# A nanobody against a bacterial MazG-like protein

Our starting design is a 115-residue nanobody, sitting across helices and a loop of a bacterial NTP pyrophosphohydrolase MazG-like domain-containing protein. Every structure here is computed, and every verdict on binding is a prediction drawn from a modeled interface rather than a measurement.

The target: MGTGERSDMEDATGAGDRDSYATMLAAVQRFHDKHRFRETGGEELTYRIALMAEELGEISSCVTKGKDLEHLAEECADLFILLLGTAISARFDLRDAFWAKMERLMRREARMINGRIRVSEFRDT

The starting nanobody: QLQLVESGGGLVQAGGSMRLSCAASRNTRFFEVGWHRQAPGKQRELVAKILSSRTYYADSVKGRFTISRDNTKNTVYLQMNSLKVEDTAVYYCAAFRILKAETYWGQGTQVTVSS

Backbone model:
Amino acid sequence: MGTGERSDMEDATGAGDRDSYATMLAAVQRFHDKHRFRETGGEELTYRIALMAEELGEISSCVTKGKDLEHLAEECADLFILLLGTAISARFDLRDAFWAKMERLMRREARMINGRIRVSEFRDT
Amino acid sequence: QLQLVESGGGLVQAGGSMRLSCAASRNTRFFEVGWHRQAPGKQRELVAKILSSRTYYADSVKGRFTISRDNTKNTVYLQMNSLKVEDTAVYYCAAFRILKAETYWGQGTQVTVSS
């Protein structure tokens, strides 16, 4: 029954803390600081958009060249890191934008369900 | 599998000028490209770098050196003016892709500044 014990890390609550948006964002911030991207052009928005487009190409290449899922996951992680770094660079709150978007999406689906019988139209999705 | 070839080094008198070239085997648009130098008995140090259209210079060379990129020739240049004896070193071109764990290095070109 006992769950875990306190460690020297004071309640990092285990794996869950590592997966939080705030923890991932902080990790990307440290990466940006290590390379001094803000002072050397690595945080310019046009450049970062071009990097994300290139990375999407790397993801696509995994499929077209028959690479395994581990390689695909690595390239997807690179894109995710770029996206978090873009939020840092352009100084917007991606987490707030995500939740605002999700709320709108869920309301649209609920209104359609409440208003009419279009349940089958939501099947795949 | 990016290859970098430096050229333009040589002997020059103090106060003189010299331009180094770093020719890449392919487009370096998505790379940070920089010049590093290593004087005898010293650690290799960053001199200048260019990412996208932005530049960075070590304090010891600000105002004297200019880095530029010509993407149509896949070449990065280092214009060195008002050269000092302490600028004597082997100059290396390096290219770094922001999320990949790889840095590509050229073979280096010697710059010797005589008094």
């Amino acid at each position: 029954m006992g769950t875990g014990e306190r460690s020297d890390m004071e309640d990092a609550t285990g794996a869950g803390d590592r997966d939080s948006y705030a923890t991932m964002l902080a990790a990307v911030q440290r990466f940006h600081d290590k390379h001094r991207f803000r002072e050397t052009g690595g945080e310019e928005l046009t450049y970062r958009i071009a990097l994300m487009a290139e990375e999407l190409g790397e993801i696509s290449s995994c499929v077209t060249k028959g690479k395994d899922l581990e390689h695909l996951a690595e390239e997807c992680a690179d894109l995710f890191i770029l996206l978090l770094g873009t939020a840092i660079s352009a100084r917007f709150d991606l987490r707030d934008a995500f939740w605002a978007k999700m709320e709108r999406l869920m309301r649209r689906e609920a209104r359609m369900i409440n208003g009419r019988i279009r349940v089958s139209e939501f099947r795949d999705t | 599998q990016l290859q970098l070839v430096e050229s333009g080094g040589g002997l020059v008198q103090a106060g003189g000028s010299m331009r180094l070239s770093c020719a890449a085997s392919r487009n370096t648009r998505f790379f940070e490209v920089g010049w590093h130098r290593q004087a005898p008995g010293k650690q290799r140090e960053l001199v200048a770098k260019i990412l996208s259209s932005r530049t960075y210079y070590a304090d010891s060379v600000k105002g004297r050196f200019t880095i530029s990129r010509d993407n149509t020739k896949n070449t990065v240049y280092l214009q060195m003016n008002s050269l000092k004896v302490e600028d004597t070193a082997v100059y290396y071109c390096a290219a770094f892709r922001i999320l990949k764990a790889e840095t590509y290095w050229g073979q280096g070109t010697q710059v010797t500044v005589s008094s």

Numbering runs sequentially along each chain, without an antibody scheme. In the binder's CDR1, F30 rests on target A50, L51 and E54. CDR2 lies along the target's T40 to Y47 stretch. In CDR3, F96, I98 and L99 supply packing, while R97 and K100 pair with acidic target residues. Keep in mind that both chains have an L51.

We compare each mutant with the template, meaning the best design so far.

## The target's loop and its neighbors

We begin with R54N, a far poorer predicted binder. In the template, this CDR2 arginine lies against target E44 and forms a salt bridge with it. Asparagine is shorter and neutral, so losing that pairing is a plausible cause, though the mutant cannot be placed reliably on the target.

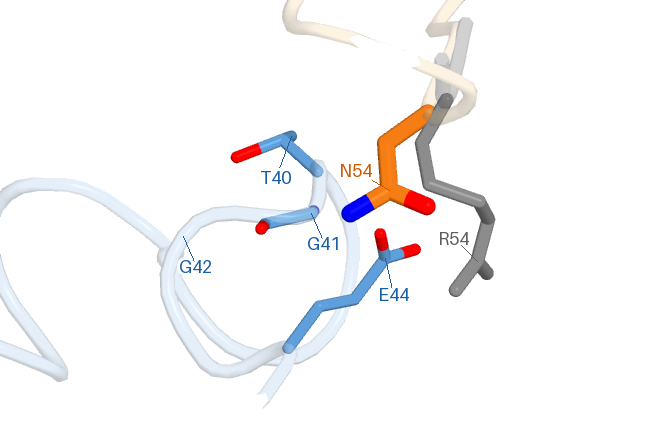
R54N, laid onto the template's pose near target T40, G41, G42 and E44, with the old side chain gray, the new one orange and target residues blue. Dashes in these pictures mark polar contacts in a single prediction; the text counts only contacts that most of the models share.

E32Y, in CDR1, leaves predicted binding about the same. The glutamate only grazes target T40, whereas tyrosine packs against target F37 and T40 and hydrogen-bonds to T40 and the G42 backbone. Polar contacts also appear elsewhere, including a salt bridge from binder K100 to target E58. Why these additions bring no benefit is unclear, and we keep E32.

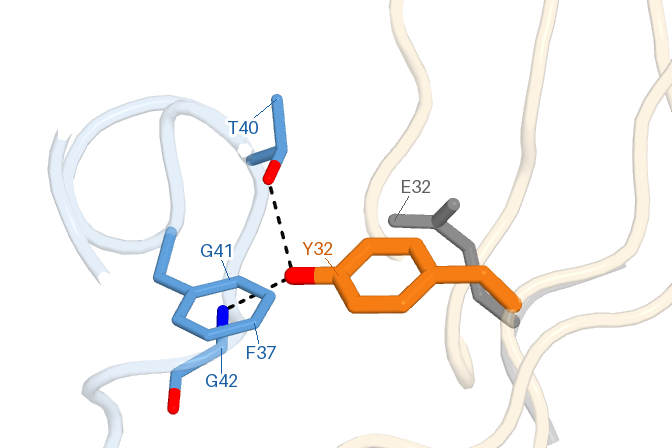
E32Y beside target F37, T40, G41 and G42.

In CDR3, F96D is expected to reduce affinity. Phenylalanine leans on target H35, while the aspartate mutant has no dependable pose. A small, charged side chain probably makes a poor substitute for a ring against that histidine.

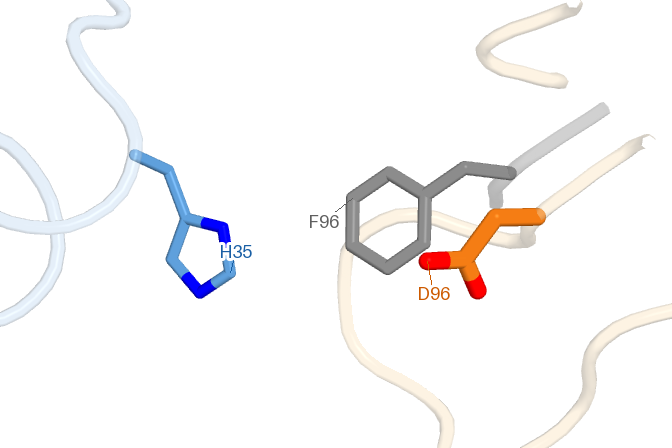
F96D next to target H35.

Back in CDR2, R54E is predicted to diminish binding. An acid replaces the salt-bridge partner of target E44, and no clear binding mode emerges. Repulsion may contribute, but notice that neutral asparagine fares worse still, so charge alone cannot explain the order.

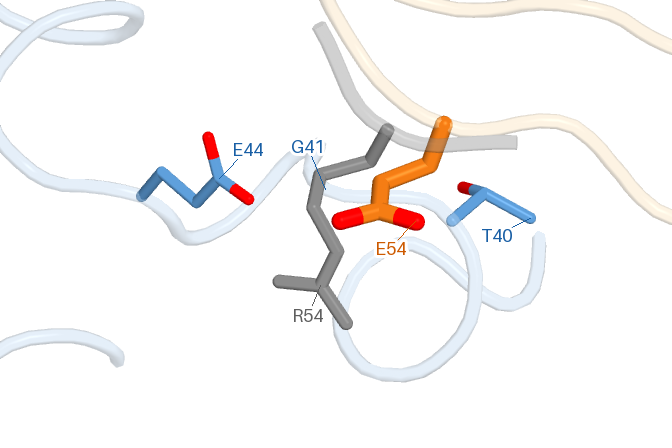
R54E near target T40, G41 and E44.

## The helix carrying target A50, E54 and E58

R29F makes a poorer predicted binder. This CDR1 arginine has no lasting contact with the target, and the mutant's placement is uncertain, so the contacts offer no explanation.

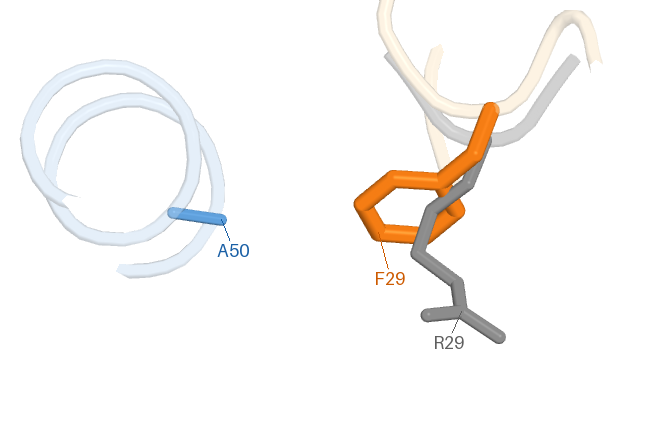
R29F near target A50.

With R97Q, affinity is expected to fall sharply. The CDR3 arginine forms salt bridges with target E54 and E58, a helical turn apart. We have no trustworthy pose for the mutant, but may infer that glutamine gives up those bridges without supplying an adequate substitute.

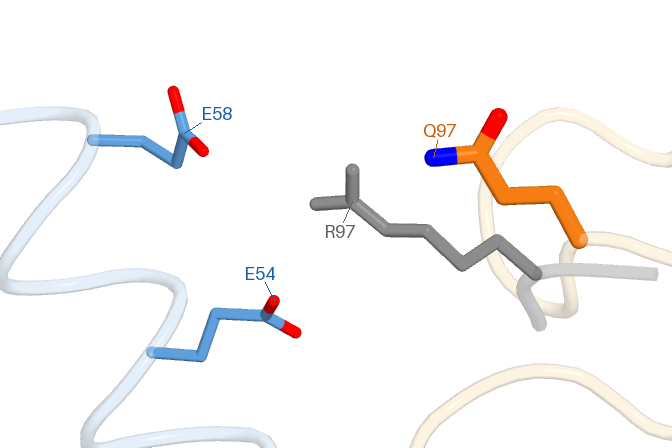
R97Q facing target E54 and E58.

## Around target F37 and Y47

I98V is predicted to diminish binding. In CDR3, isoleucine nestles against target F37 and L51. Valine is one carbon smaller and probably fills this hydrophobic patch less well, although its position cannot be modeled with confidence.

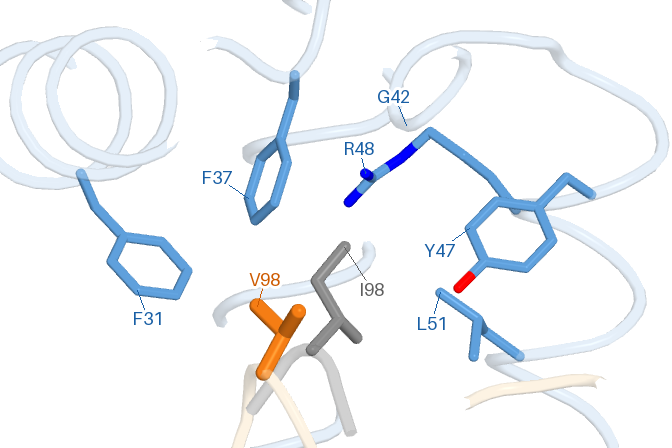
I98V among target F31, F37, Y47 and L51.

L51Y, in the binder's CDR2, is expected to reduce affinity. Leucine fits against target G41 and Y47, and the tyrosine mutant settles into no convincing pose. A long, rigid ring may be hard to accommodate so close to the target's backbone.

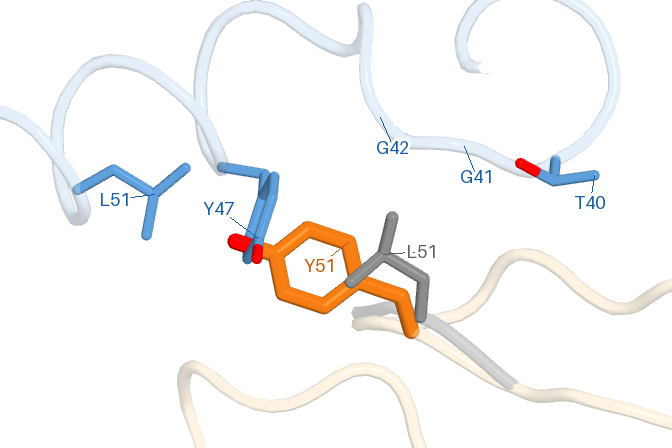
Binder L51Y, laid onto the template's pose near target T40, G41, G42, Y47 and L51.

I98W is predicted to boost binding. Tryptophan keeps isoleucine's contacts with target F37 and L51, extends to F31, Y47 and L82, and hydrogen-bonds to Y47. Nearby, binder F30 gains contact with target Y47, while binder K49 and R54 lose their packing on target T40 and E44, respectively. The likely lesson is that this patch has room for a broad aromatic ring, which also fits the valine result. W98 joins the template.

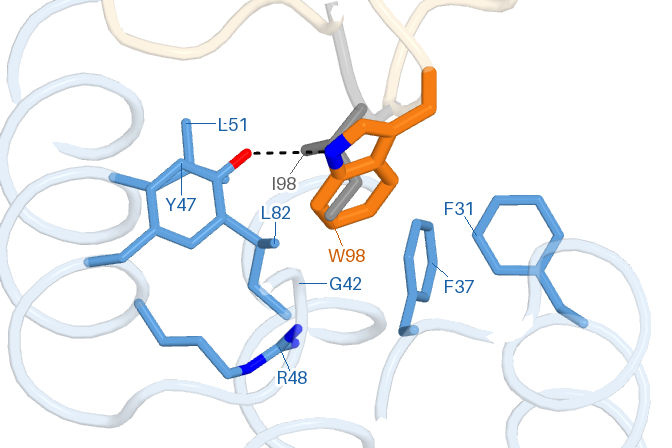
I98W among target F31, F37, Y47, L51 and L82.

On this template, L51G gives a much poorer predicted binder. The binder's leucine now touches target F37 and T40. Glycine leaves no side chain to do so and may also loosen CDR2, and the mutant has no reliable placement.

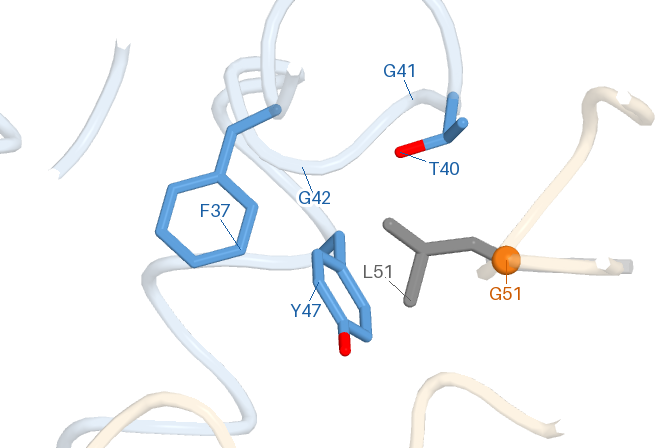
Binder L51G near target F37, T40, G41, G42 and Y47.

## Around target E54

R97S is expected to reduce affinity. The template's arginine pairs with target E58, whereas serine holds no consistent contact, presumably because it is too short. CDR2 changes too: binder L51 loses target F37, and binder S52 loses target G41.

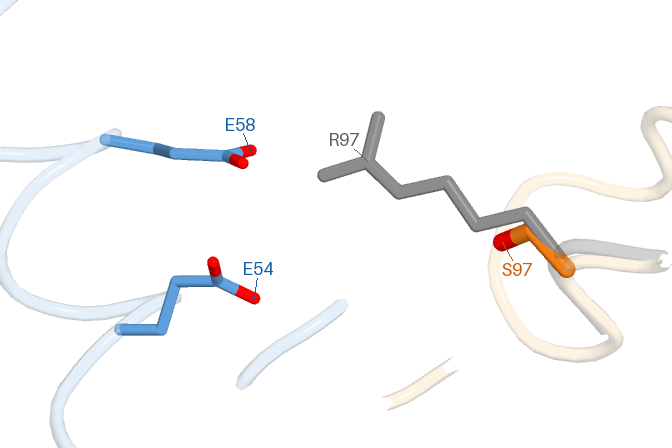
R97S opposite target E54 and E58.

In CDR1, F30T yields a better predicted binder. Phenylalanine covers target Y47, A50, L51 and E54, with a hydrogen bond from its backbone to Y47. Threonine lets go of Y47, keeps the other packing and hydrogen-bonds to E54. A compact side chain with both a methyl and a hydroxyl seems suited to this border between hydrophobic and acidic surface.

The effect may partly lie elsewhere. Binder R29 now touches target A50, and binder S52 and S53 engage target E44, although binder L51 and R54 give up some contacts. We carry T30 forward.

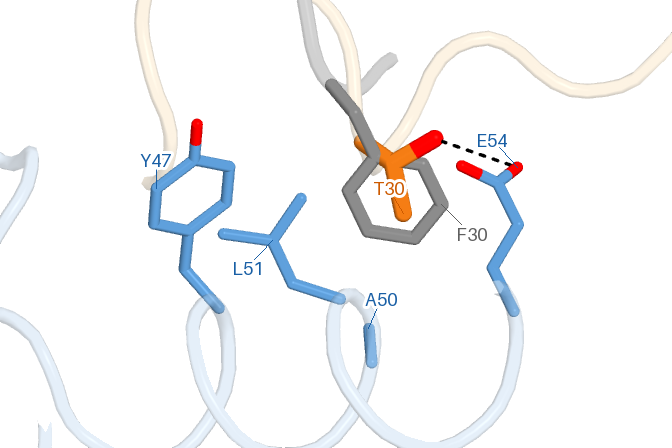
F30T against target Y47, A50, L51 and E54.

R97H is expected to enhance affinity. Arginine's salt bridges with target E54 and E58 give way to a hydrogen bond from histidine to E54, and binder L99 slips off target I81. Those contacts do not obviously explain a gain. Since glutamine and serine both fall short, albeit on earlier templates, the ring's shape may place a hydrogen-bonding group especially well. The template now includes H97.

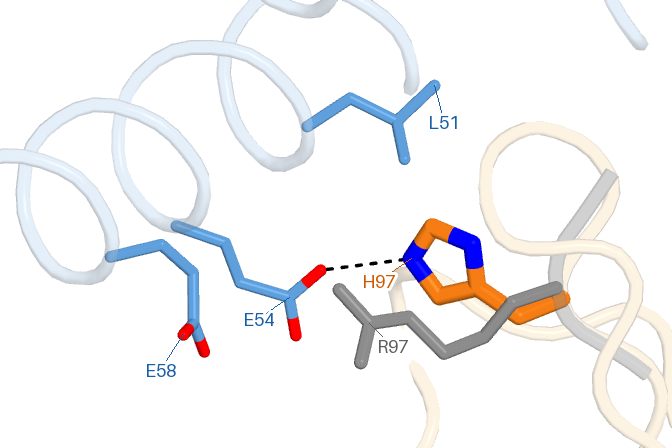
R97H beside target L51, E54 and E58.

## CDR2 against the target's loop

L51E is predicted to diminish binding greatly. In the current template, the binder's leucine lies across target T40, G41, G42 and Y47. The mutant yields no credible pose, perhaps because glutamate would bury a charge where none of these residues can balance it.

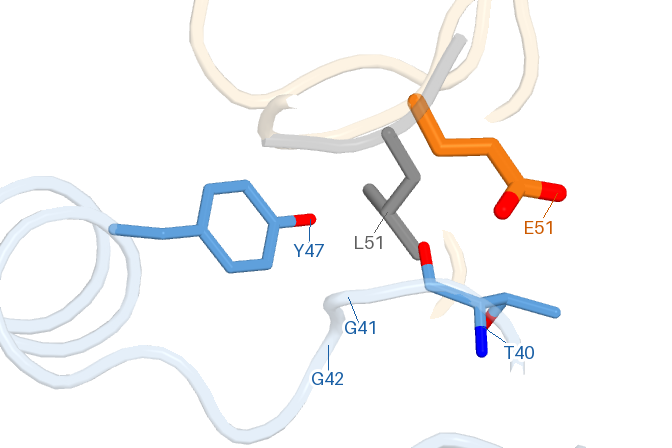
Binder L51E near target T40, G41, G42 and Y47.

L51I produces a far poorer predicted binder. Isoleucine retains target T40 and Y47 but misses G41 and G42. Binder W98 also shifts, leaving target H35 for F31, Y47 and L51. The two isomers have the same size, so shape is the likely issue: branching next to the backbone may keep isoleucine from lying against the glycines. Leucine stays.

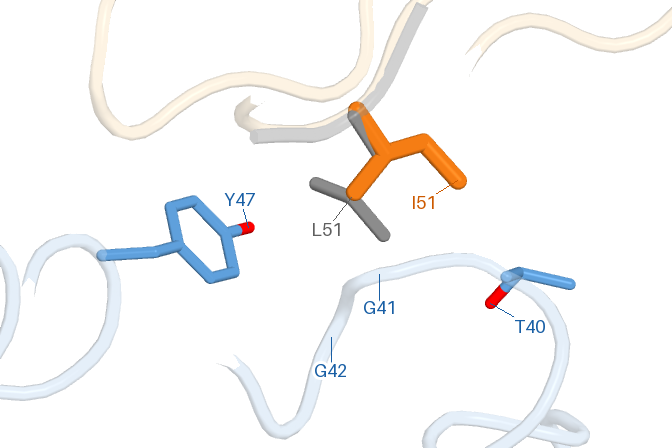
Binder L51I alongside target T40, G41, G42 and Y47.

Next door, S52H is expected to reduce affinity steeply. Serine tucks against target G41, E44 and Y47 and hydrogen-bonds to E44. Histidine touches target E44, T46 and Y47 but lacks that bond. Binder S53 also loses its hydrogen bonds to E44, and binder L51 parts from target G42. The larger side chain apparently disturbs the fit of its neighbors as well as its own.

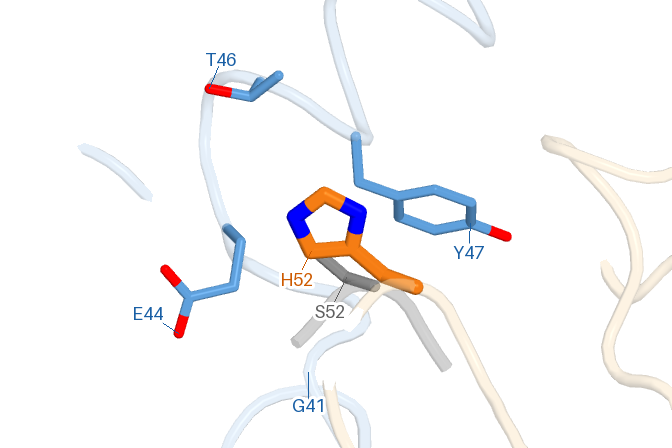
S52H beside target G41, E44, T46 and Y47.

## CDR1 against the helix

T30F, which restores the starting residue, makes a much poorer predicted binder. The phenylalanine regains its packing and backbone hydrogen bond with target Y47, but threonine's bond to target E54 disappears. So do the E54 salt bridge from binder R26 and the E54 hydrogen bond from binder H97. Added contacts from binder F96 and W98 do not compensate, suggesting that the polar network around E54 matters more.

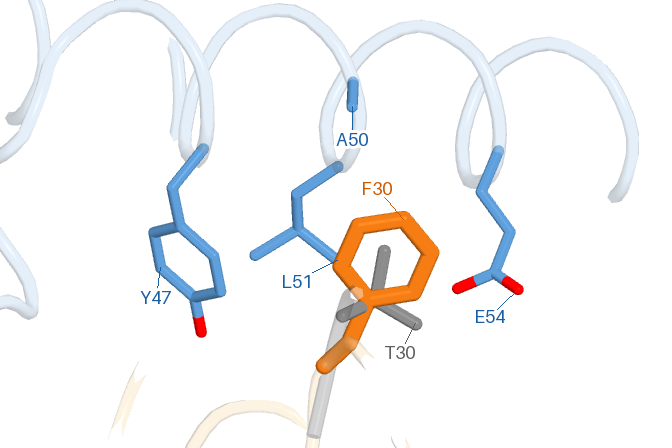
T30F against target Y47, A50, L51 and E54.

T30Y is predicted to diminish binding severely. Tyrosine packs against target L51, E54 and L82, leaving A50, and its hydrogen bond goes to E55 instead of E54. Binder R29 gains polar contacts, but binder L51 loses target G41, G42 and Y47. A hydroxyl alone is evidently not enough, and, as with phenylalanine, the ring's bulk probably upsets the surrounding fit. We keep threonine.

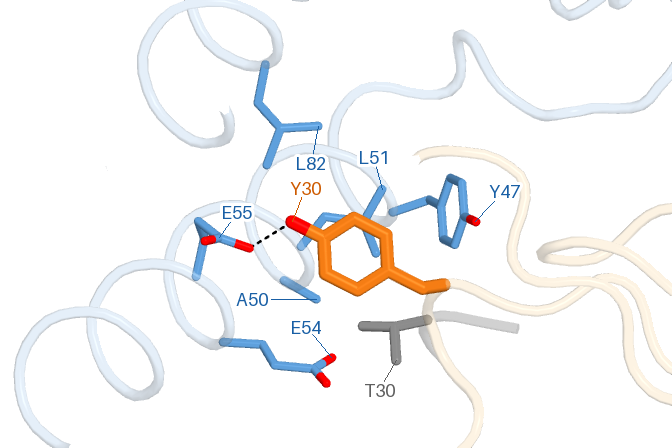
T30Y among target Y47, A50, L51, E54, E55 and L82.

## The interface as a whole

The best design overall is F30T+R97H+I98W, a far better predicted binder than the start, with a confidently modeled interface.

Its sequence: QLQLVESGGGLVQAGGSMRLSCAASRNTRTFEVGWHRQAPGKQRELVAKILSSRTYYADSVKGRFTISRDNTKNTVYLQMNSLKVEDTAVYYCAAFHWLKAETYWGQGTQVTVSS

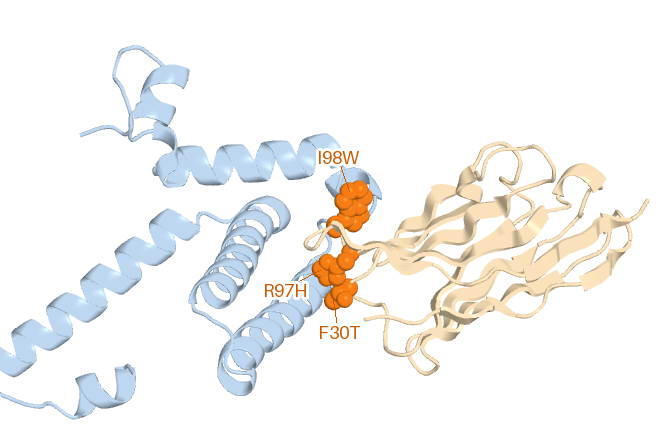
The whole final complex, with the target pale blue, the binder pale orange and the side chains of F30T+R97H+I98W as orange spheres.

So what does this target want from a binder? At its hydrophobic patch, the predictions favor a large aromatic at binder position 98, where tryptophan ends up against target H35 and F37. Around target E54, they favor well-placed polar groups: a compact threonine at 30 and histidine at 97, joined by a salt bridge from binder R26.

Along the target's loop, they favor leucine at binder position 51 and a small hydrogen-bonding serine at 52, which holds target E44 together with binder S53. Binder R54, which ends up against target E39 to G41, is preferred to its tested replacements, as are binder F96 and R29. Binder L99 rests on target D78 and L82, and binder K100 bridges target E55, E75 and D78, though no mutant tests either position.

The predictions argue against phenylalanine or tyrosine at binder position 30, glutamine or serine at 97, a smaller side chain at 98 and added bulk at 52. They also disfavor every replacement tried for the binder's L51, even one as similar as isoleucine.